Changing a minibinder against a bacterial zinc-binding protein

The target is a zinc-binding protein, or possibly one domain of it, from an Armatimonadota bacterium. Its site combines helices bearing small and hydrophobic side chains with neighbouring loops that carry several arginines.

Target sequence: MASESWQGDFKVAVLPCNGIGRLSSTICRQASLWLAKLRAGQVVMLSACALAVKEEDEMALFERHPLFIMDACHPHCASVLAKELGKEPAASLYVPDVAGEVKIPLAGEKRRGLRKRGMELTEVVAEKAAAEVDRILADEMLSTL

Starting minibinder, 75 residues: GIIKNVNSKPVRIVLRQFAAELYSIKYGIEDDDDEEIDADKIIDEFIKDPEGLKLMEELFDLSKNMFKSNFYFNF

All structures and binding effects described here come from computation, not experiment. Each round changes the binder and compares it with the reference, the best design so far. Changes are carried forward only when they improve predicted binding.

Round 1 takes glutamate 35 to aspartate: no change in predicted binding. This loop residue trades a backbone hydrogen bond to the target's Arg22 for a salt bridge with it, apparently an even exchange.

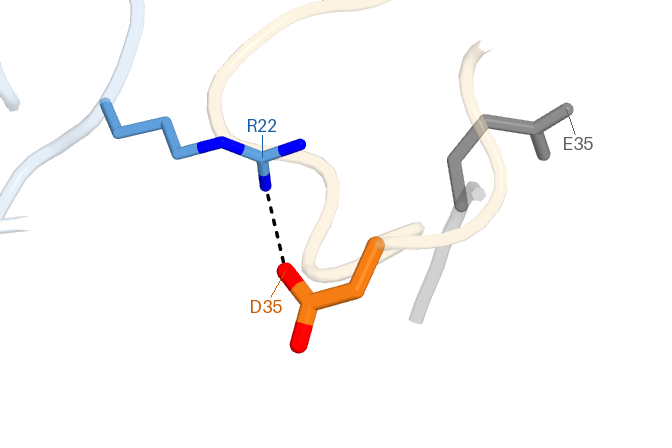
Glutamate 35 to aspartate near Arg22, with the old binder laid onto the new pose, the old side chain gray, the new orange and target residues blue. Only one of the repeated predictions is pictured each time, with dashes for its possible hydrogen bonds; the text goes by what most predictions agree on, which may be fewer bonds.

In round 2, the modelled variant with isoleucine 13 to tyrosine and glutamate 21 to aspartate binds far less favorably than the reference. No reliable pose emerges. In the first helix, Ile13 originally rests against the target's Val80, Leu81 and Glu84, while Glu21 pairs with its Arg111 and Arg112. Added bulk or shortened reach could be responsible.

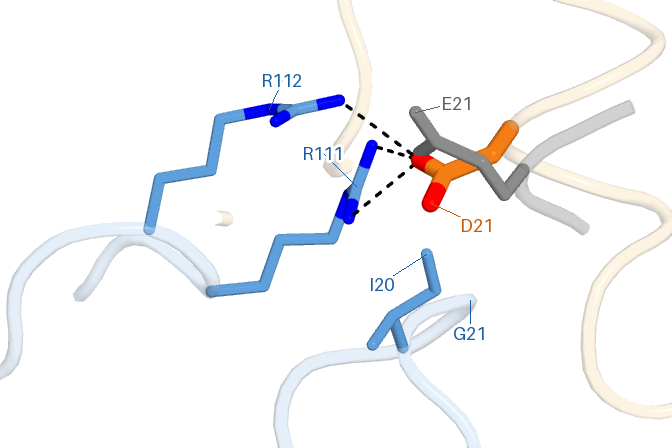
Glutamate 21 to aspartate, with target Ile20, Arg111 and Arg112.

Following isoleucine 13 to threonine and phenylalanine 75 to threonine in round 3, the binder is predicted to bind about as strongly as before. Thr13 keeps the target's Val80 and Leu81, adds Cys77 and hydrogen-bonds to Glu84, although the binder's Lys9 loses its salt bridge there. Terminal Thr75 lets go of target Ile20 and Arg29, suggesting that those contacts are dispensable.

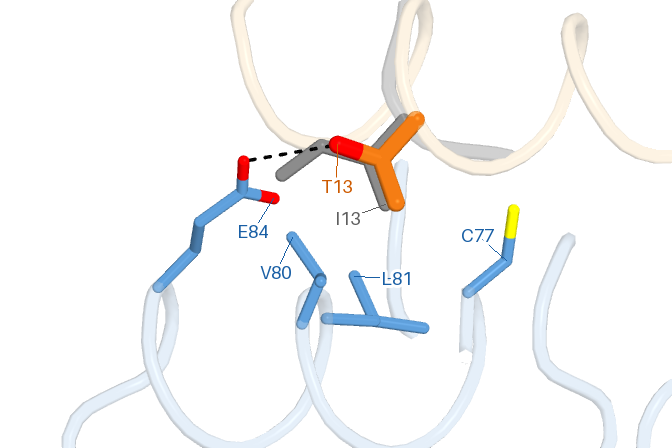
Isoleucine 13 to threonine, with target Cys77, Val80, Leu81 and Glu84.

Round 4, glutamate 21 to glutamine with glutamate 30 to tyrosine, is computed to reduce affinity. Both glutamates lose their salt bridges to the target's Arg111 and Arg112. Gln21 still touches target Ile20, but Tyr30, in the loop, finds no lasting partner. Removing negative charge beside the arginines is the likely cost, though neither change is isolated.

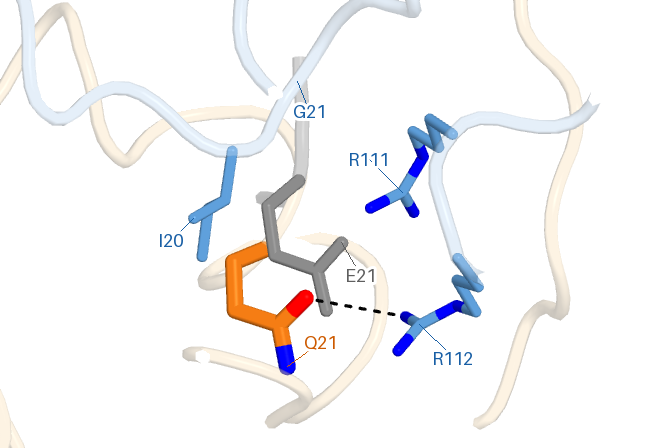
Glutamate 21 to glutamine, with target Ile20, Arg111 and Arg112.

Round 5 changes valine 14 to tyrosine, and predicted affinity drops sharply. Val14, on the first helix, nestles among the target's Ala48, Cys49, Ala52 and Leu81. The variant has no dependable pose, plausibly because this hollow cannot hold an aromatic ring.

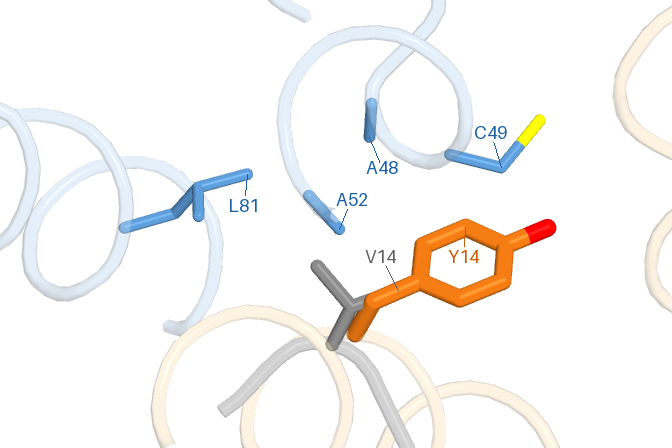
Valine 14 to tyrosine, with target Ala48, Cys49, Ala52 and Leu81.

With lysine 9 to tyrosine and phenylalanine 67 to methionine in round 6, modelled binding strength persists. Tyr9 stays against the target's Glu84 without the salt bridge. In the third helix, Met67 keeps target Met45 and exchanges Ser32 and Leu33 for Pro16 and Asn18. A flexible hydrophobic chain seems able to replace the ring.

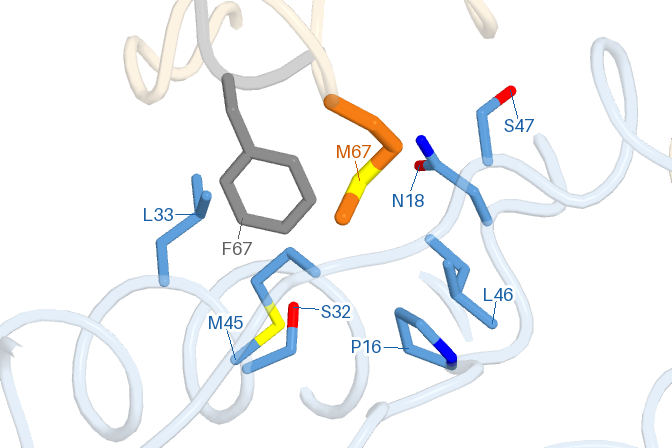
Phenylalanine 67 to methionine, with target Pro16, Asn18, Ser32, Leu33 and Met45.

Round 7 combines isoleucine 37 to leucine and lysine 64 to methionine: essentially the same predicted binding. Loop residue 37 merely grazes the target's Arg22 beforehand and loses touch afterwards. Met64 keeps target Cys49 and adds Ala50, perhaps offsetting the lost salt bridge to Glu55.

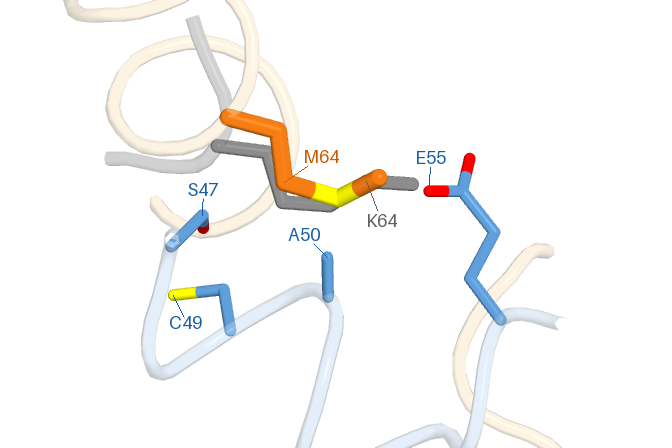
Lysine 64 to methionine, with target Cys49, Ala50 and Glu55.

In round 8's models, the variant with phenylalanine 71 to tyrosine and phenylalanine 75 to tryptophan binds about as favorably as the reference. Tyr71 now brushes the target's Leu33. Trp75 retains target Ile20 and Arg29 and adds a backbone hydrogen bond to Thr26. Larger rings on this tail appear to offer little.

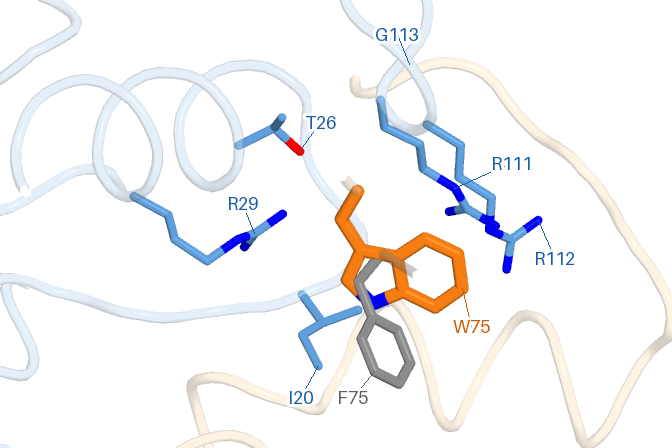
Phenylalanine 75 to tryptophan, with target Ile20, Thr26 and Arg29.

After valine 14 to isoleucine in round 9, the binder is expected to bind more weakly. Ile14 keeps the target's Ala48 and Leu81 but loses Cys49 and Ala52, and the binder's Gln17 slips off target Cys17. Taken with the tyrosine result, this suggests a hollow too tight for even one extra carbon.

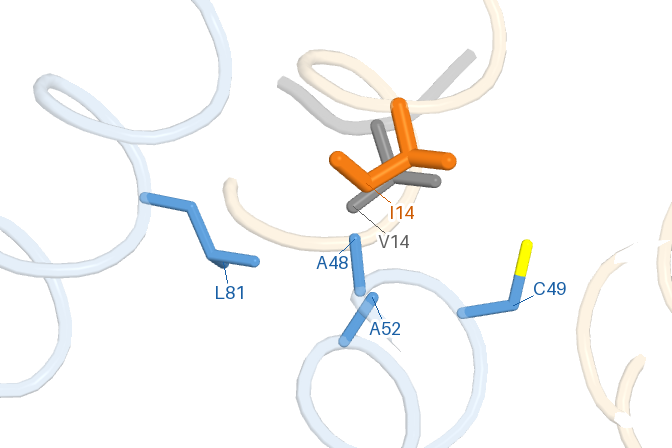
Valine 14 to isoleucine, with target Ala48, Cys49, Ala52 and Leu81.

Round 10, arginine 16 to tryptophan, is predicted to be neutral for affinity. On the first helix, Arg16 hardly reaches the target's Cys77, whereas the tryptophan lies against both Cys77 and Val80. The contacts do not explain why this brings no benefit.

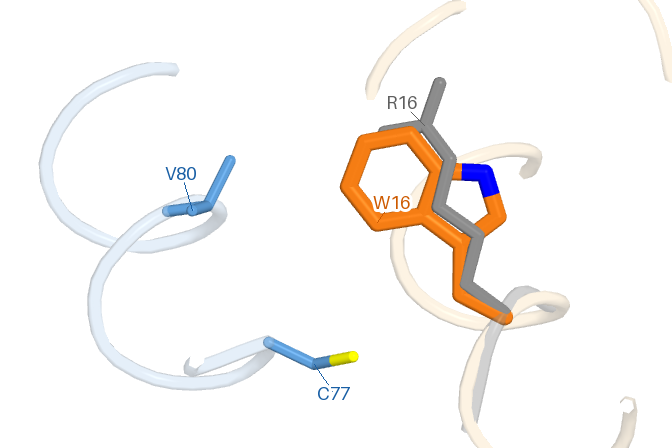
Arginine 16 to tryptophan, with target Cys77 and Val80.

Round 11 makes phenylalanine 18 to arginine and phenylalanine 67 to asparagine, and predicted affinity falls steeply. Arg18 leaves the target's Ile20 to hydrogen-bond with its Asn18 backbone. Asn67 abandons target Ser32, Leu33 and Met45 for the Leu46 backbone. The binder's Gln17 also loses hydrogen bonds. The new polar contacts probably cannot repay the lost hydrophobic packing, though either change could dominate.

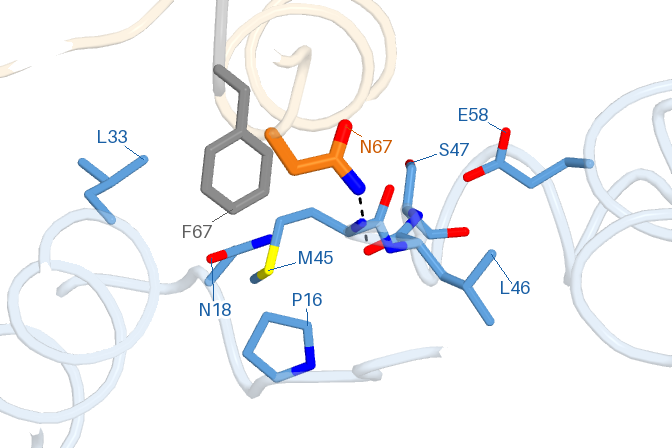
Phenylalanine 67 to asparagine, with target Leu33, Met45 and Leu46.

With glutamine 17 to methionine and serine 24 to tyrosine in round 12, computed binding strength grows. Met17 gives up a hydrogen bond to the target's Asn18 backbone but keeps its other contacts and reaches Ala48 and Ala78, nonpolar surroundings that should suit methionine. Further along the helix, Tyr24 leans on target Arg112, where serine only skims Arg111. Either may supply the gain, and both enter the reference.

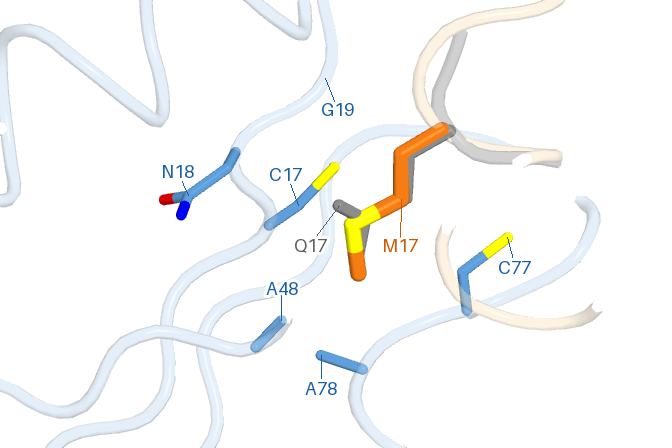
Glutamine 17 to methionine, with target Cys17, Asn18, Ala48, Cys77 and Ala78.

Round 13 pairs isoleucine 13 to methionine with tyrosine 24 to leucine: a much worse predicted binder. Met13 holds the target's Val80 but loses Leu81 and Glu84, and Leu24 scarcely meets Arg112. The binder's Val14, Glu21 and Glu30 also lose contacts. Since threonine is tolerated at 13, a compact branched shape may matter there, but losing the tyrosine could equally be responsible.

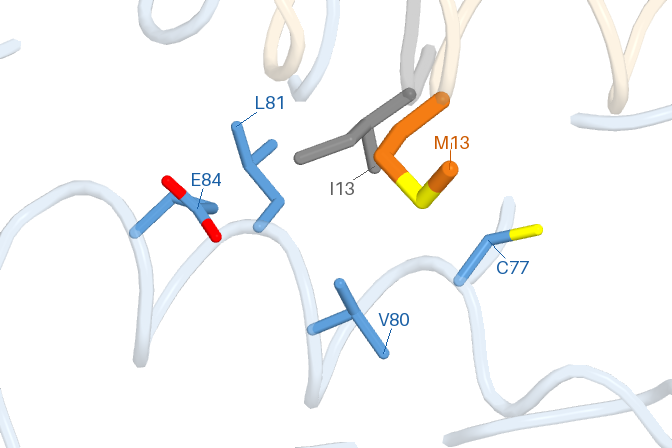
Isoleucine 13 to methionine, with target Val80, Leu81 and Glu84.

In round 14, the modelled serine 63 to alanine variant binds about as well as the reference. This third-helix residue still hydrogen-bonds to the target's Asn18, now through its backbone, so the hydroxyl seems unnecessary.

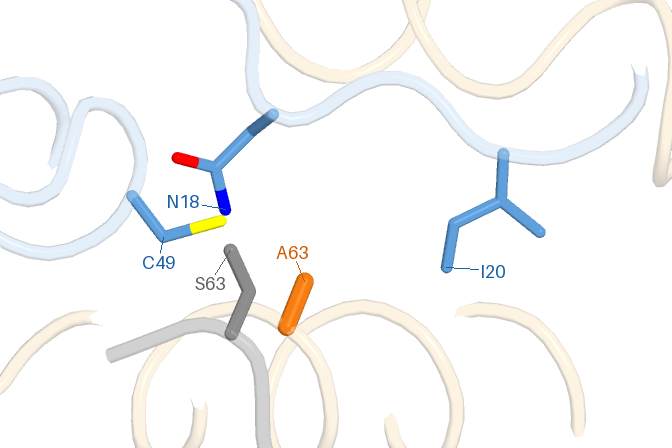
Serine 63 to alanine, with target Asn18, Ile20 and Cys49.

Following valine 11 to leucine in round 15, the binder is expected to hold on much as before. This first-helix position's contact with the target's Ala52 becomes marginal, while the binder's Pro10 gains target Leu85. Small shifts may be cancelling out.

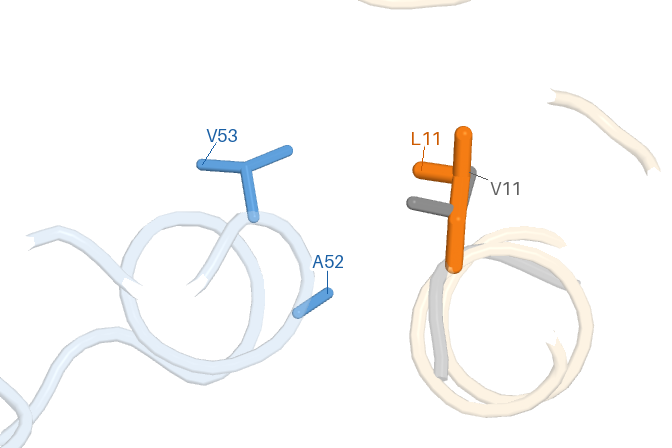
Valine 11 to leucine, with target Ala52 and Val53.

Round 16, alanine 20 to aspartate with phenylalanine 60 to isoleucine, is computed to reduce affinity. Asp20 stays against the target's Gly21 and Arg22 and forms a salt bridge with Arg22, while the binder's Asp31 loses its own. Ile60, like the phenylalanine, touches target Cys49. A crowded charge or a smaller hydrophobic surface might be the cost, but the contacts do not settle it.

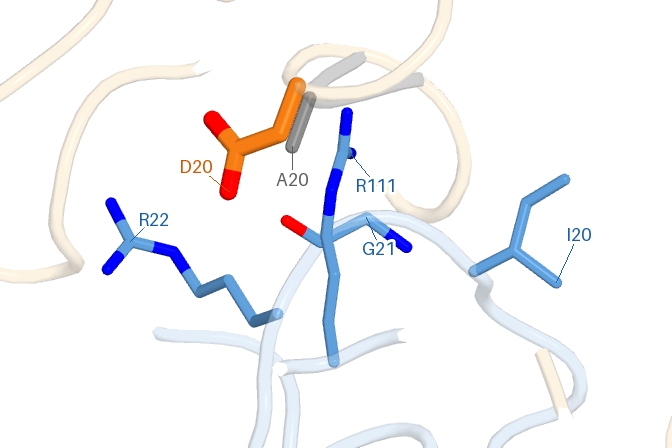
Alanine 20 to aspartate, with target Gly21 and Arg22.

Round 17 changes aspartate 31 to valine, and predicted affinity goes up. The salt bridge to the target's Arg22 disappears, and Val31 only brushes Gly21 and Arg22. However, the backbones of the binder's Asp32 and Asp33 now hydrogen-bond to Arg22, and its Phe18 gains target Gly19. The benefit probably comes from the acidic loop settling differently. Val31 joins the reference.

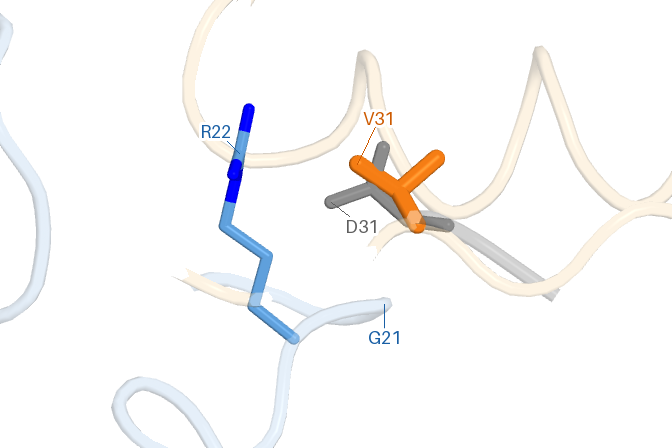
Aspartate 31 to valine, with target Gly21 and Arg22.

With phenylalanine 67 to methionine alone in round 18, modelled binding strength holds steady. Met67 keeps the target's Pro16 and Met45, loses Ser32 and Leu33, and adds Asn18. As in round 6, an aromatic ring appears optional here.

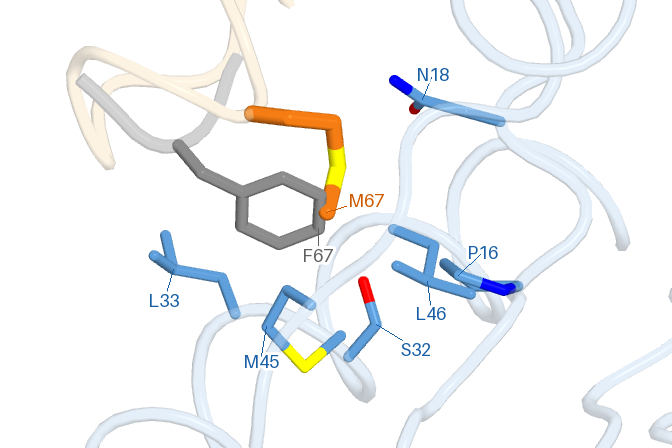
Phenylalanine 67 to methionine, with target Pro16, Asn18, Leu33 and Met45.

Round 19 takes phenylalanine 18 to leucine: no appreciable change in predicted binding. Leu18 loses the target's Cys49 but still covers Gly19 and Ile20, which the earlier arginine does not. Hydrophobic character seems to matter more than the ring.

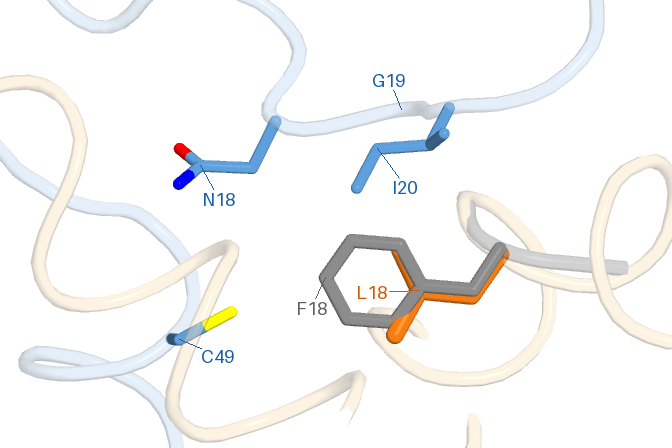
Phenylalanine 18 to leucine, with target Gly19, Ile20 and Cys49.

The best design is the one from round 17, carrying glutamine 17 to methionine, serine 24 to tyrosine and aspartate 31 to valine. It is predicted to bind far better than the start, with a confidently modelled interface.

Final sequence: GIIKNVNSKPVRIVLRMFAAELYYIKYGIEVDDDEEIDADKIIDEFIKDPEGLKLMEELFDLSKNMFKSNFYFNF

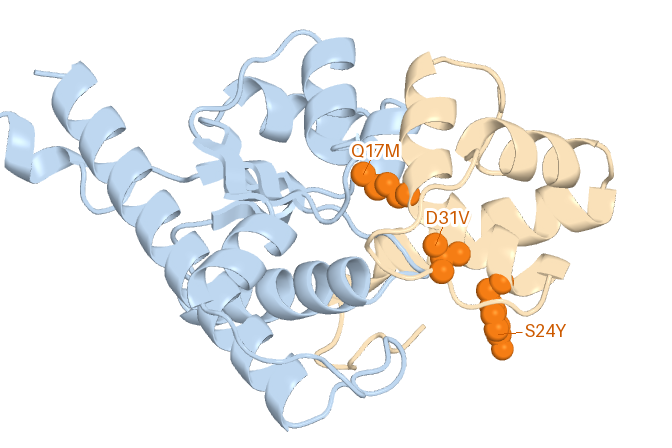
The final complex, with the target pale blue, the binder pale orange and side chains that differ from the start as orange spheres.

Against this target, the predictions favor a closely fitted first helix. Binder position 14 wants valine, with both larger replacements faring worse, and 13 appears to prefer a compact branched residue. Methionine at 17 and tyrosine at 24 are favored as a pair. Positions 18 and 67 suit hydrophobic side chains, aromatic or not.

The predictions also favor keeping glutamates at binder positions 21 and 30, facing the target's Arg111 and Arg112. Near its Arg22, they prefer valine at 31, with neighbouring backbone making the hydrogen bonds, so a salt bridge is not automatically an asset. The combinations to avoid are polar residues at both 18 and 67, neutral residues at both 21 and 30, and aspartate at 20 with isoleucine at 60.